The starting design was an 85-residue helical minibinder that laid its third and fourth helices across the strands and nearby loops of its target, a calcium-binding protein. All structures and binding effects described here came from computational prediction rather than laboratory testing.

Target sequence: MNTTLKRAVGPAVAAGLLVTALATPAAAQTPGSTVFRLFGSAYLSARAGVANEVTATVDGGRLILTDTKGLAVGGGCIRLSPTSADCGSVTSTGRLSVGLGDGDDSFKGSTISLRTLVDAGLGKDNVATGSGGDTVGVSDGVGNDTVDCGAGSDLVFRDAGDTIVNCEQRY

Starting binder: DMNKYVKKIKYYYEKVVETGSIRYYNKLIKTLINLLKEKSINEEIKDLVILFLFSLRKRFKRGKVKGSKFLRRKKEKLVEELKKV

On helix 3, the binder's Ile50, Leu51 and Phe54 gathered around target Leu117. Salt bridges flanked this hydrophobic cluster, linking binder Glu43 to target Arg95, binder Asp47 to target Arg95 and Arg115, and binder Lys58 to target Asp119. Helix 4 rested Lys74 and Lys77 against target Phe157. This binder served as the initial working design.

With Leu53Val and Lys61His in place, predicted binding was about the same as for the working design. Neither helix 3 position made steady contact with the target before or after, which may be why so little changed. The pair was not kept.

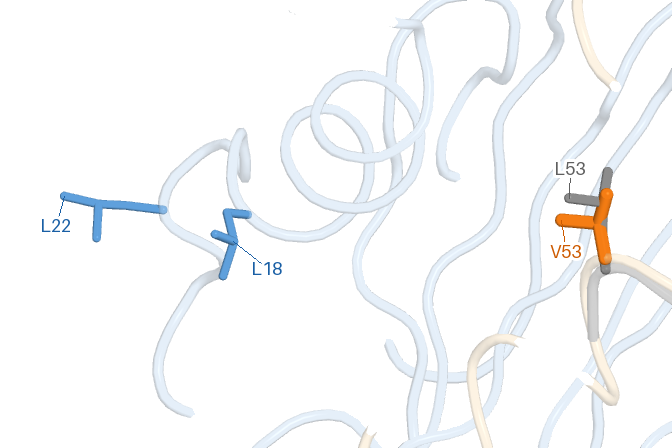
Binder Leu53Val near target Leu18 and Leu22, with the old side chain gray, the new one orange and target residues blue. Throughout, dashed lines are the polar contacts of just the one model drawn; the text counts only contacts that most of the models share.

Lys61Ile, tried alone, was predicted to be affinity-neutral. Isoleucine found no lasting partner either, and although binder Ser55 gained a backbone hydrogen bond with target Asp119, the starting design stayed.

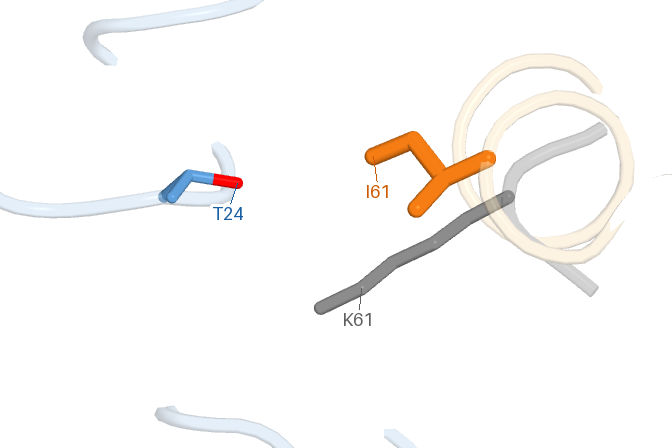
Binder Lys61Ile with target Thr24.

For the Leu51Val and Lys61Leu design, computed affinity fell. Binder Leu51 had packed against target Leu117, Asp119 and Phe157, and the new design could not be placed with confidence. Since position 61 had tolerated other residues, the likelier cause was valine, which is shorter than leucine and less comfortable in a helix.

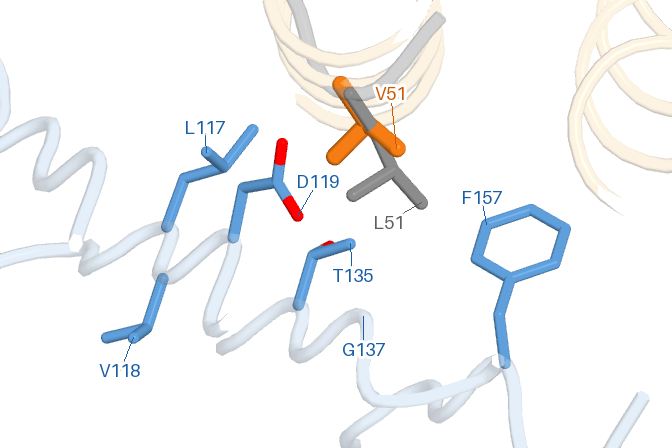
Binder Leu51Val among target Leu117, Asp119, Thr135 and Phe157.

With Asp47Pro, Phe54Ile and Arg59Leu, modelled binding was far weaker, and no reliable pose emerged. Binder Arg59 had only grazed the target, but the other changes removed Asp47's charge and the ring that lay on target Val98 and Gly99. Proline also tends to disrupt helices, so several causes were plausible.

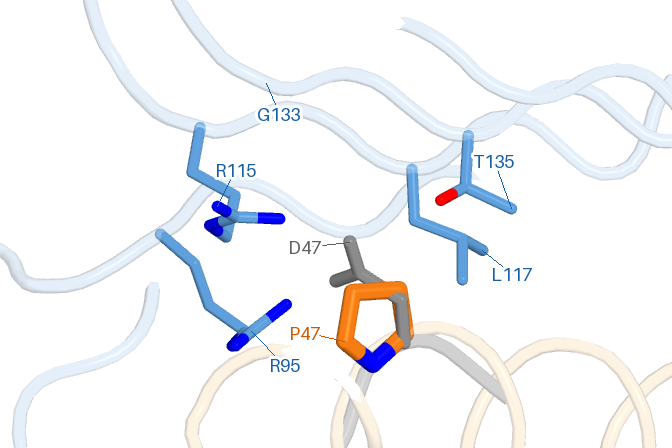
Binder Asp47Pro, laid onto the earlier pose, with target Arg95, Arg115 and Thr135.

The combination of Glu43Arg, Arg62Met and Lys77Tyr was predicted to reduce affinity. Its pose was uncertain, leaving no new contacts to interpret. Binder Arg62 had been peripheral, but arginine at 43 may have repelled target Arg95, and tyrosine may have fitted poorly where Lys77 had met target Phe157 and Tyr171.

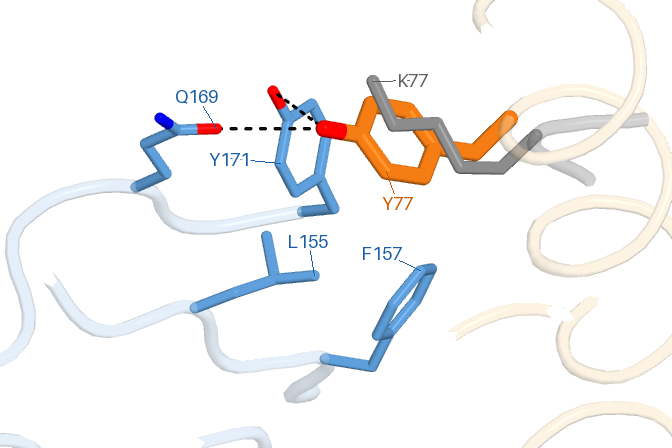
Binder Lys77Tyr beside target Leu155, Phe157 and Tyr171.

For Arg57Thr, Lys58Ile and Lys77Arg together, predicted affinity rose, and this became the working design. Binder position 58 traded its salt bridge for packing against target Gly101, Asp102 and Leu122. Position 57 still had no steady contact, and Arg77 kept lysine's partners. The new packing may have helped, though no change was tested alone.

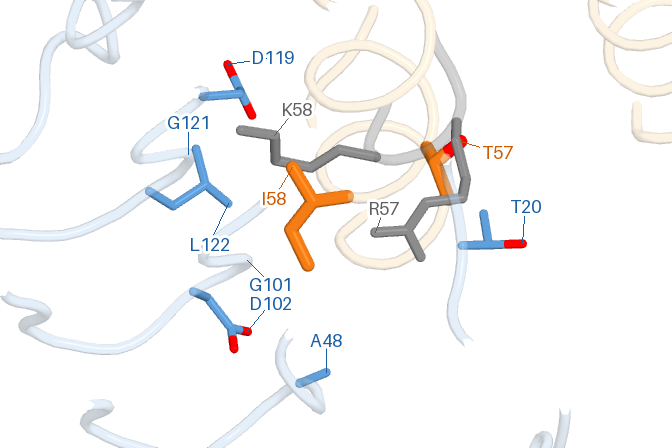
Binder Lys58Ile and Arg57Thr with target Gly101, Asp102, Asp119 and Leu122.

With Glu44Leu and Arg59Glu added, expected binding roughly matched the working design. Binder position 44 remained marginal, and position 59 went from resting on target Leu122 to merely brushing it. The pose shifted, gaining hydrogen bonds while losing some of binder Ile58's packing, and neither change was retained.

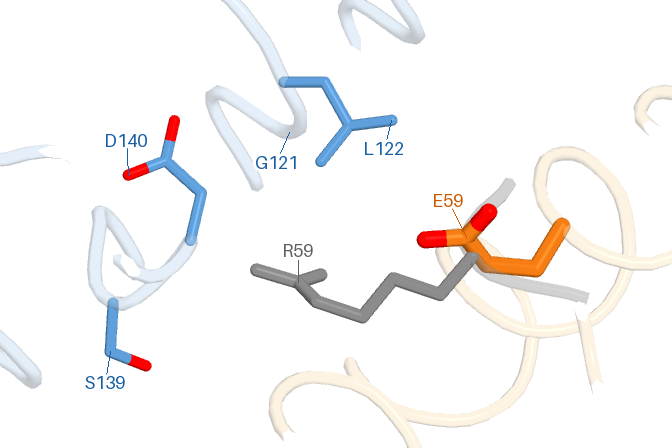
Binder Arg59Glu near target Leu122, Ser139 and Asp140.

Leu48Phe with Ile50Val came out as affinity-neutral in the predictions and was set aside. Despite a shift in pose, binder position 48 still touched target Phe157 and position 50 still touched target Leu117. Both sites seemed to accept some variation in hydrophobic size.

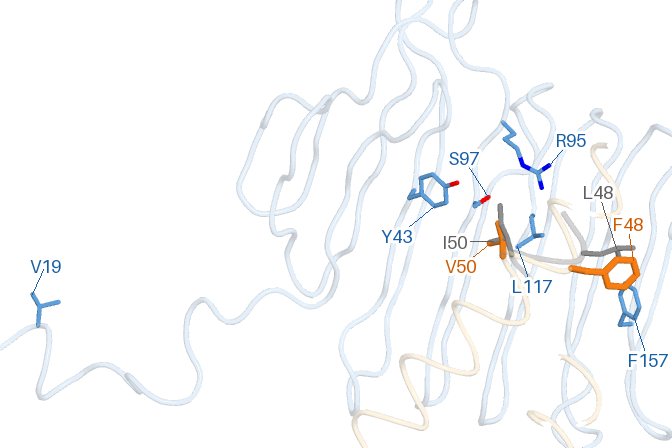
Binder Ile50Val and Leu48Phe with target Tyr43, Arg95, Leu117 and Phe157.

For the Leu53Met and Arg77Lys design, computed affinity rose sharply, making it the working design. Binder Met53 had no steady target contact, and the restored Lys77 lay against target Phe157 and Tyr171 without arginine's hydrogen bond. The whole binder resettled, bringing its Ile50, Leu51 and Phe54 against target Arg95, Thr135 and Tyr43, respectively. That seating may have mattered, but the changed residues' own contacts did not explain the gain.

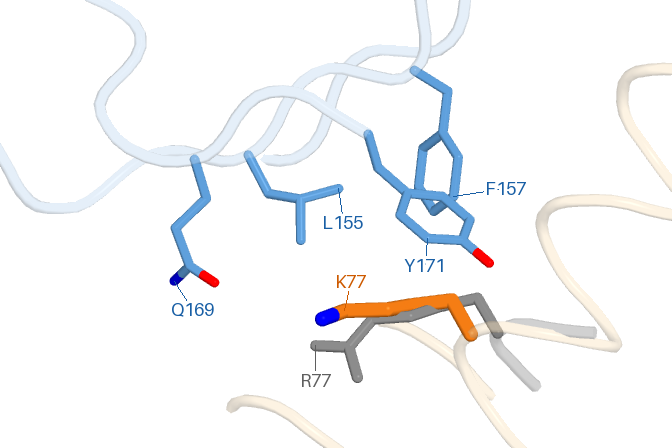
Binder Arg77Lys beside target Leu155, Phe157, Gln169 and Tyr171.

With Phe54Asn, Arg59Tyr and Arg62Ile in place, predicted binding was far weaker. Binder Phe54 had covered target Tyr43, Ser45, Ser97, Val98 and Gly99, whereas the small, polar asparagine found other partners in a shifted pose. Binder position 59 lost salt bridges to target Asp119 and Asp140, and position 62 lost its hydrogen bond to the backbone of target Ala46. Any of these losses could have contributed.

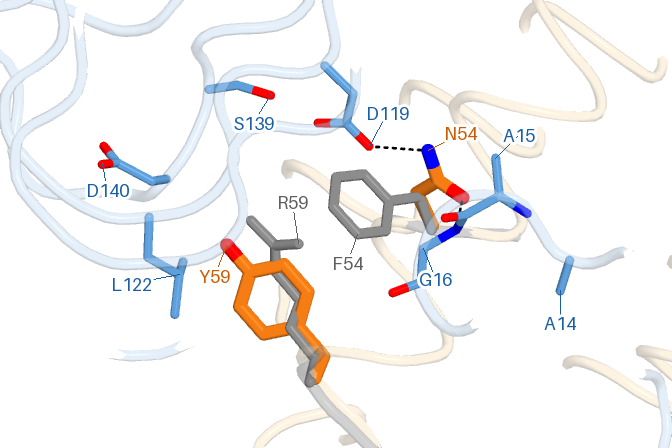
Binder Phe54Asn and Arg59Tyr with target Ala15, Gly16, Asp119 and Leu122, the old binder laid onto the new pose.

Ile58His with Lys69His was predicted to reduce affinity greatly. Binder His58 pressed on target Gly99 and Gly101, where isoleucine had made only light contact. On helix 4, His69 lost lysine's salt bridge to target Asp159 and its backbone hydrogen bond with target Asp140. The pose also moved, taking binder Phe54 off target Tyr43 and Ser45, so lost charge pairing and poorer seating were both possible causes.

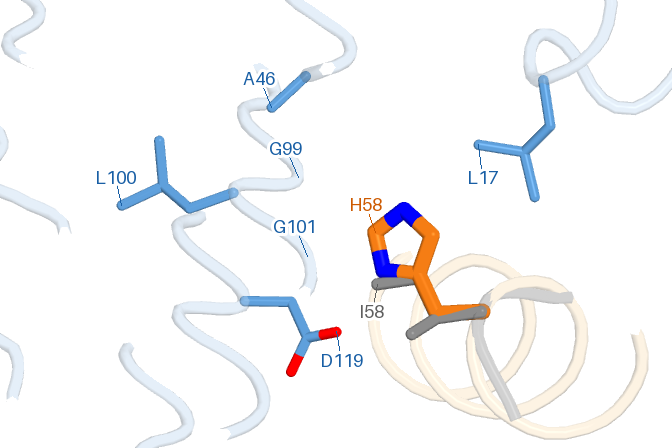
Binder Ile58His with target Gly99, Gly101 and Asp119, the old binder laid onto the new pose.

For Lys74Leu alone, modelled affinity rose, and the change joined the working design. Both side chains packed from helix 4 against target Phe157. Leucine probably suited that aromatic ring better because it offered hydrocarbon surface without bringing a charge into the interface.

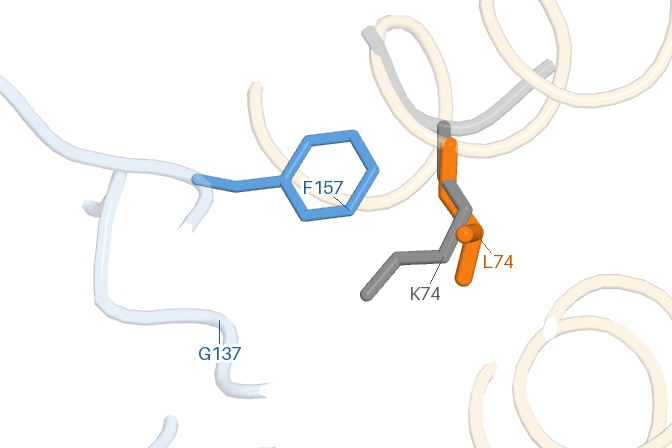
Binder Lys74Leu with target Gly137 and Phe157.

With Glu43Val, predicted binding stayed about the same, and glutamate was retained. Valine kept the backbone hydrogen bond to target Arg95 and packed against target Arg115, while the salt bridges from binder positions 43 and 44 disappeared. Those charge pairs seemed dispensable, or else the new packing offset their loss.

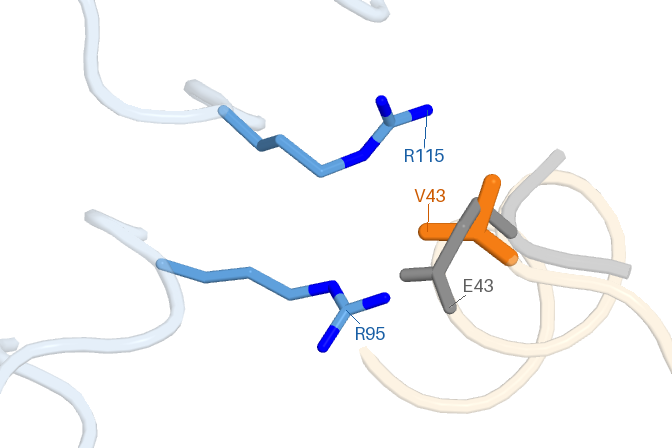
Binder Glu43Val with target Arg95 and Arg115.

Asp47Lys with Ile58Leu was computed to be affinity-reducing. Leucine brushed the same target residues as isoleucine, but lysine gave up aspartate's salt bridges to target Arg95 and Arg115. Placing a positive charge beside these arginines was the more likely problem.

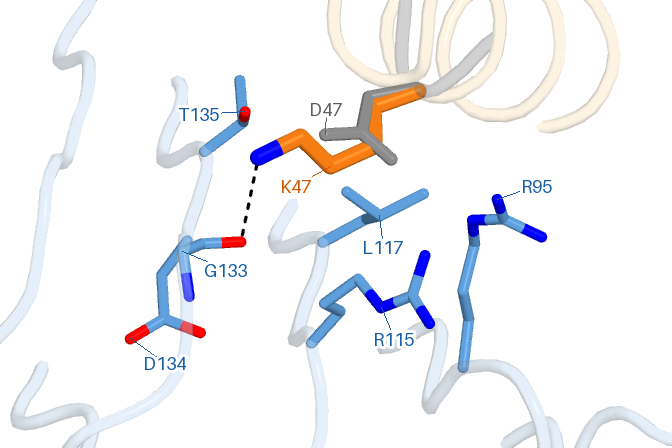
Binder Asp47Lys with target Arg95, Arg115, Leu117 and Gly133, the old binder laid onto the new pose.

For Ile50Asp, Phe54Leu and Lys64His, expected affinity fell. Binder Asp50 formed hydrogen bonds to target Ser41 and Tyr43 but put a charge against hydrophobic target Leu117. Binder Leu54 no longer reached target Ser45 or Gly99, while loop position 64 still had no steady contact. The new hydrogen bonds apparently could not make up for poorer hydrophobic packing.

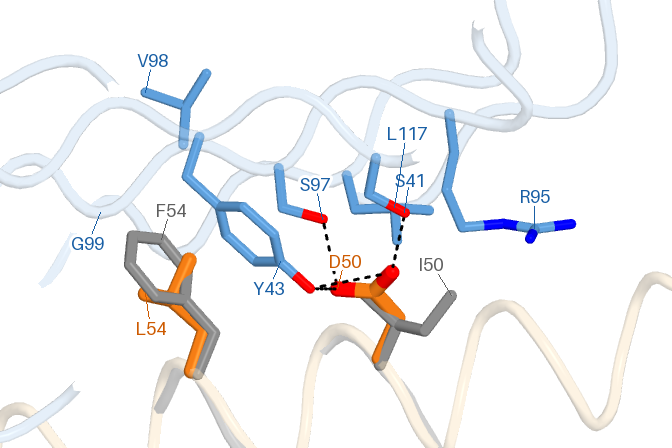
Binder Phe54Leu and Ile50Asp with target Ser41, Tyr43, Gly99 and Leu117, the old binder laid onto the new pose.

With Ile50Arg, Leu51Ser and Phe54Ile in place, predicted binding was far weaker. In a shifted pose, binder Arg50 left target Leu117, binder Ser51 exchanged packing on target Thr135 for a hydrogen bond to target Arg95, and binder Ile54 missed the target strand from Ser97 to Gly99. Together, the changes probably dismantled much of the hydrophobic cluster.

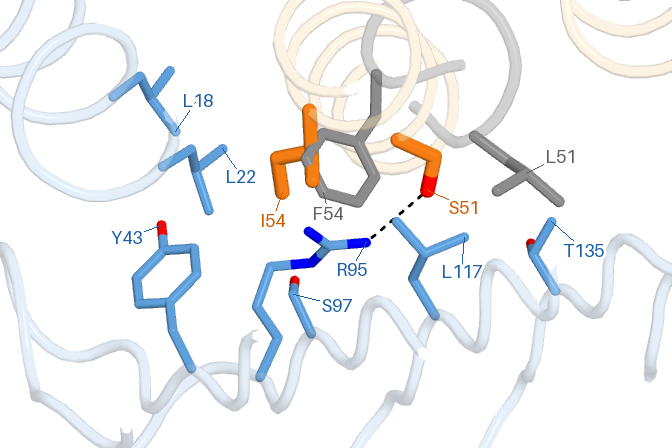
Binder Phe54Ile and Leu51Ser with target Tyr43, Arg95, Leu117 and Thr135.

The best design overall carried Leu53Met, Arg57Thr, Lys58Ile and Lys74Leu. It had a confidently modelled interface and was predicted to bind far better than the start.

Final binder: DMNKYVKKIKYYYEKVVETGSIRYYNKLIKTLINLLKEKSINEEIKDLVILFMFSLTIRFKRGKVKGSKFLRRLKEKLVEELKKV

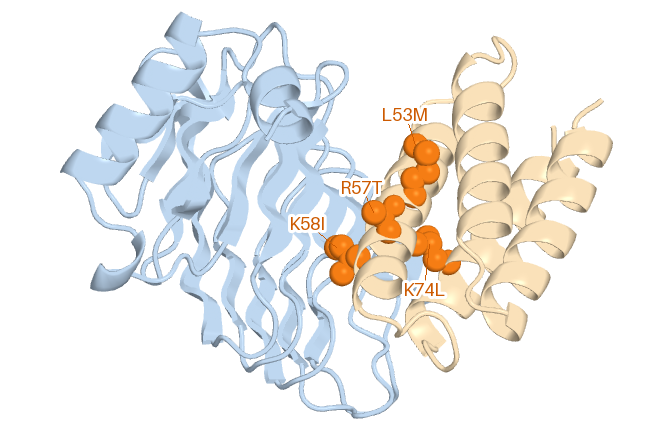
The final complex, with the target pale blue, the binder pale orange and side chains that differ from the start as orange spheres.

Against this target, the predictions favored a hydrophobic center on binder helix 3, with Ile50 and Leu51 against target Leu117 and the broad ring of Phe54 across the strands bearing target Tyr43 and Gly99. Around it, they favored complementary charges, with binder Asp47 facing target Arg95 and Arg115, and binder Arg59, Lys69 and Arg73 facing target Asp119 or Asp159. The cleanest evidence was for leucine over lysine at binder position 74, beside target Phe157. Binder positions 43, 48 and 61 allowed some variation, while Met53, Thr57 and Ile58 arrived in favorable combinations with their individual value unresolved.

The predictions argued against shrinking binder residues 51 or 54, charging position 50, or removing the acid at 47. Those changes always came with others, so the warnings rest on their recurrence in designs predicted to bind more weakly.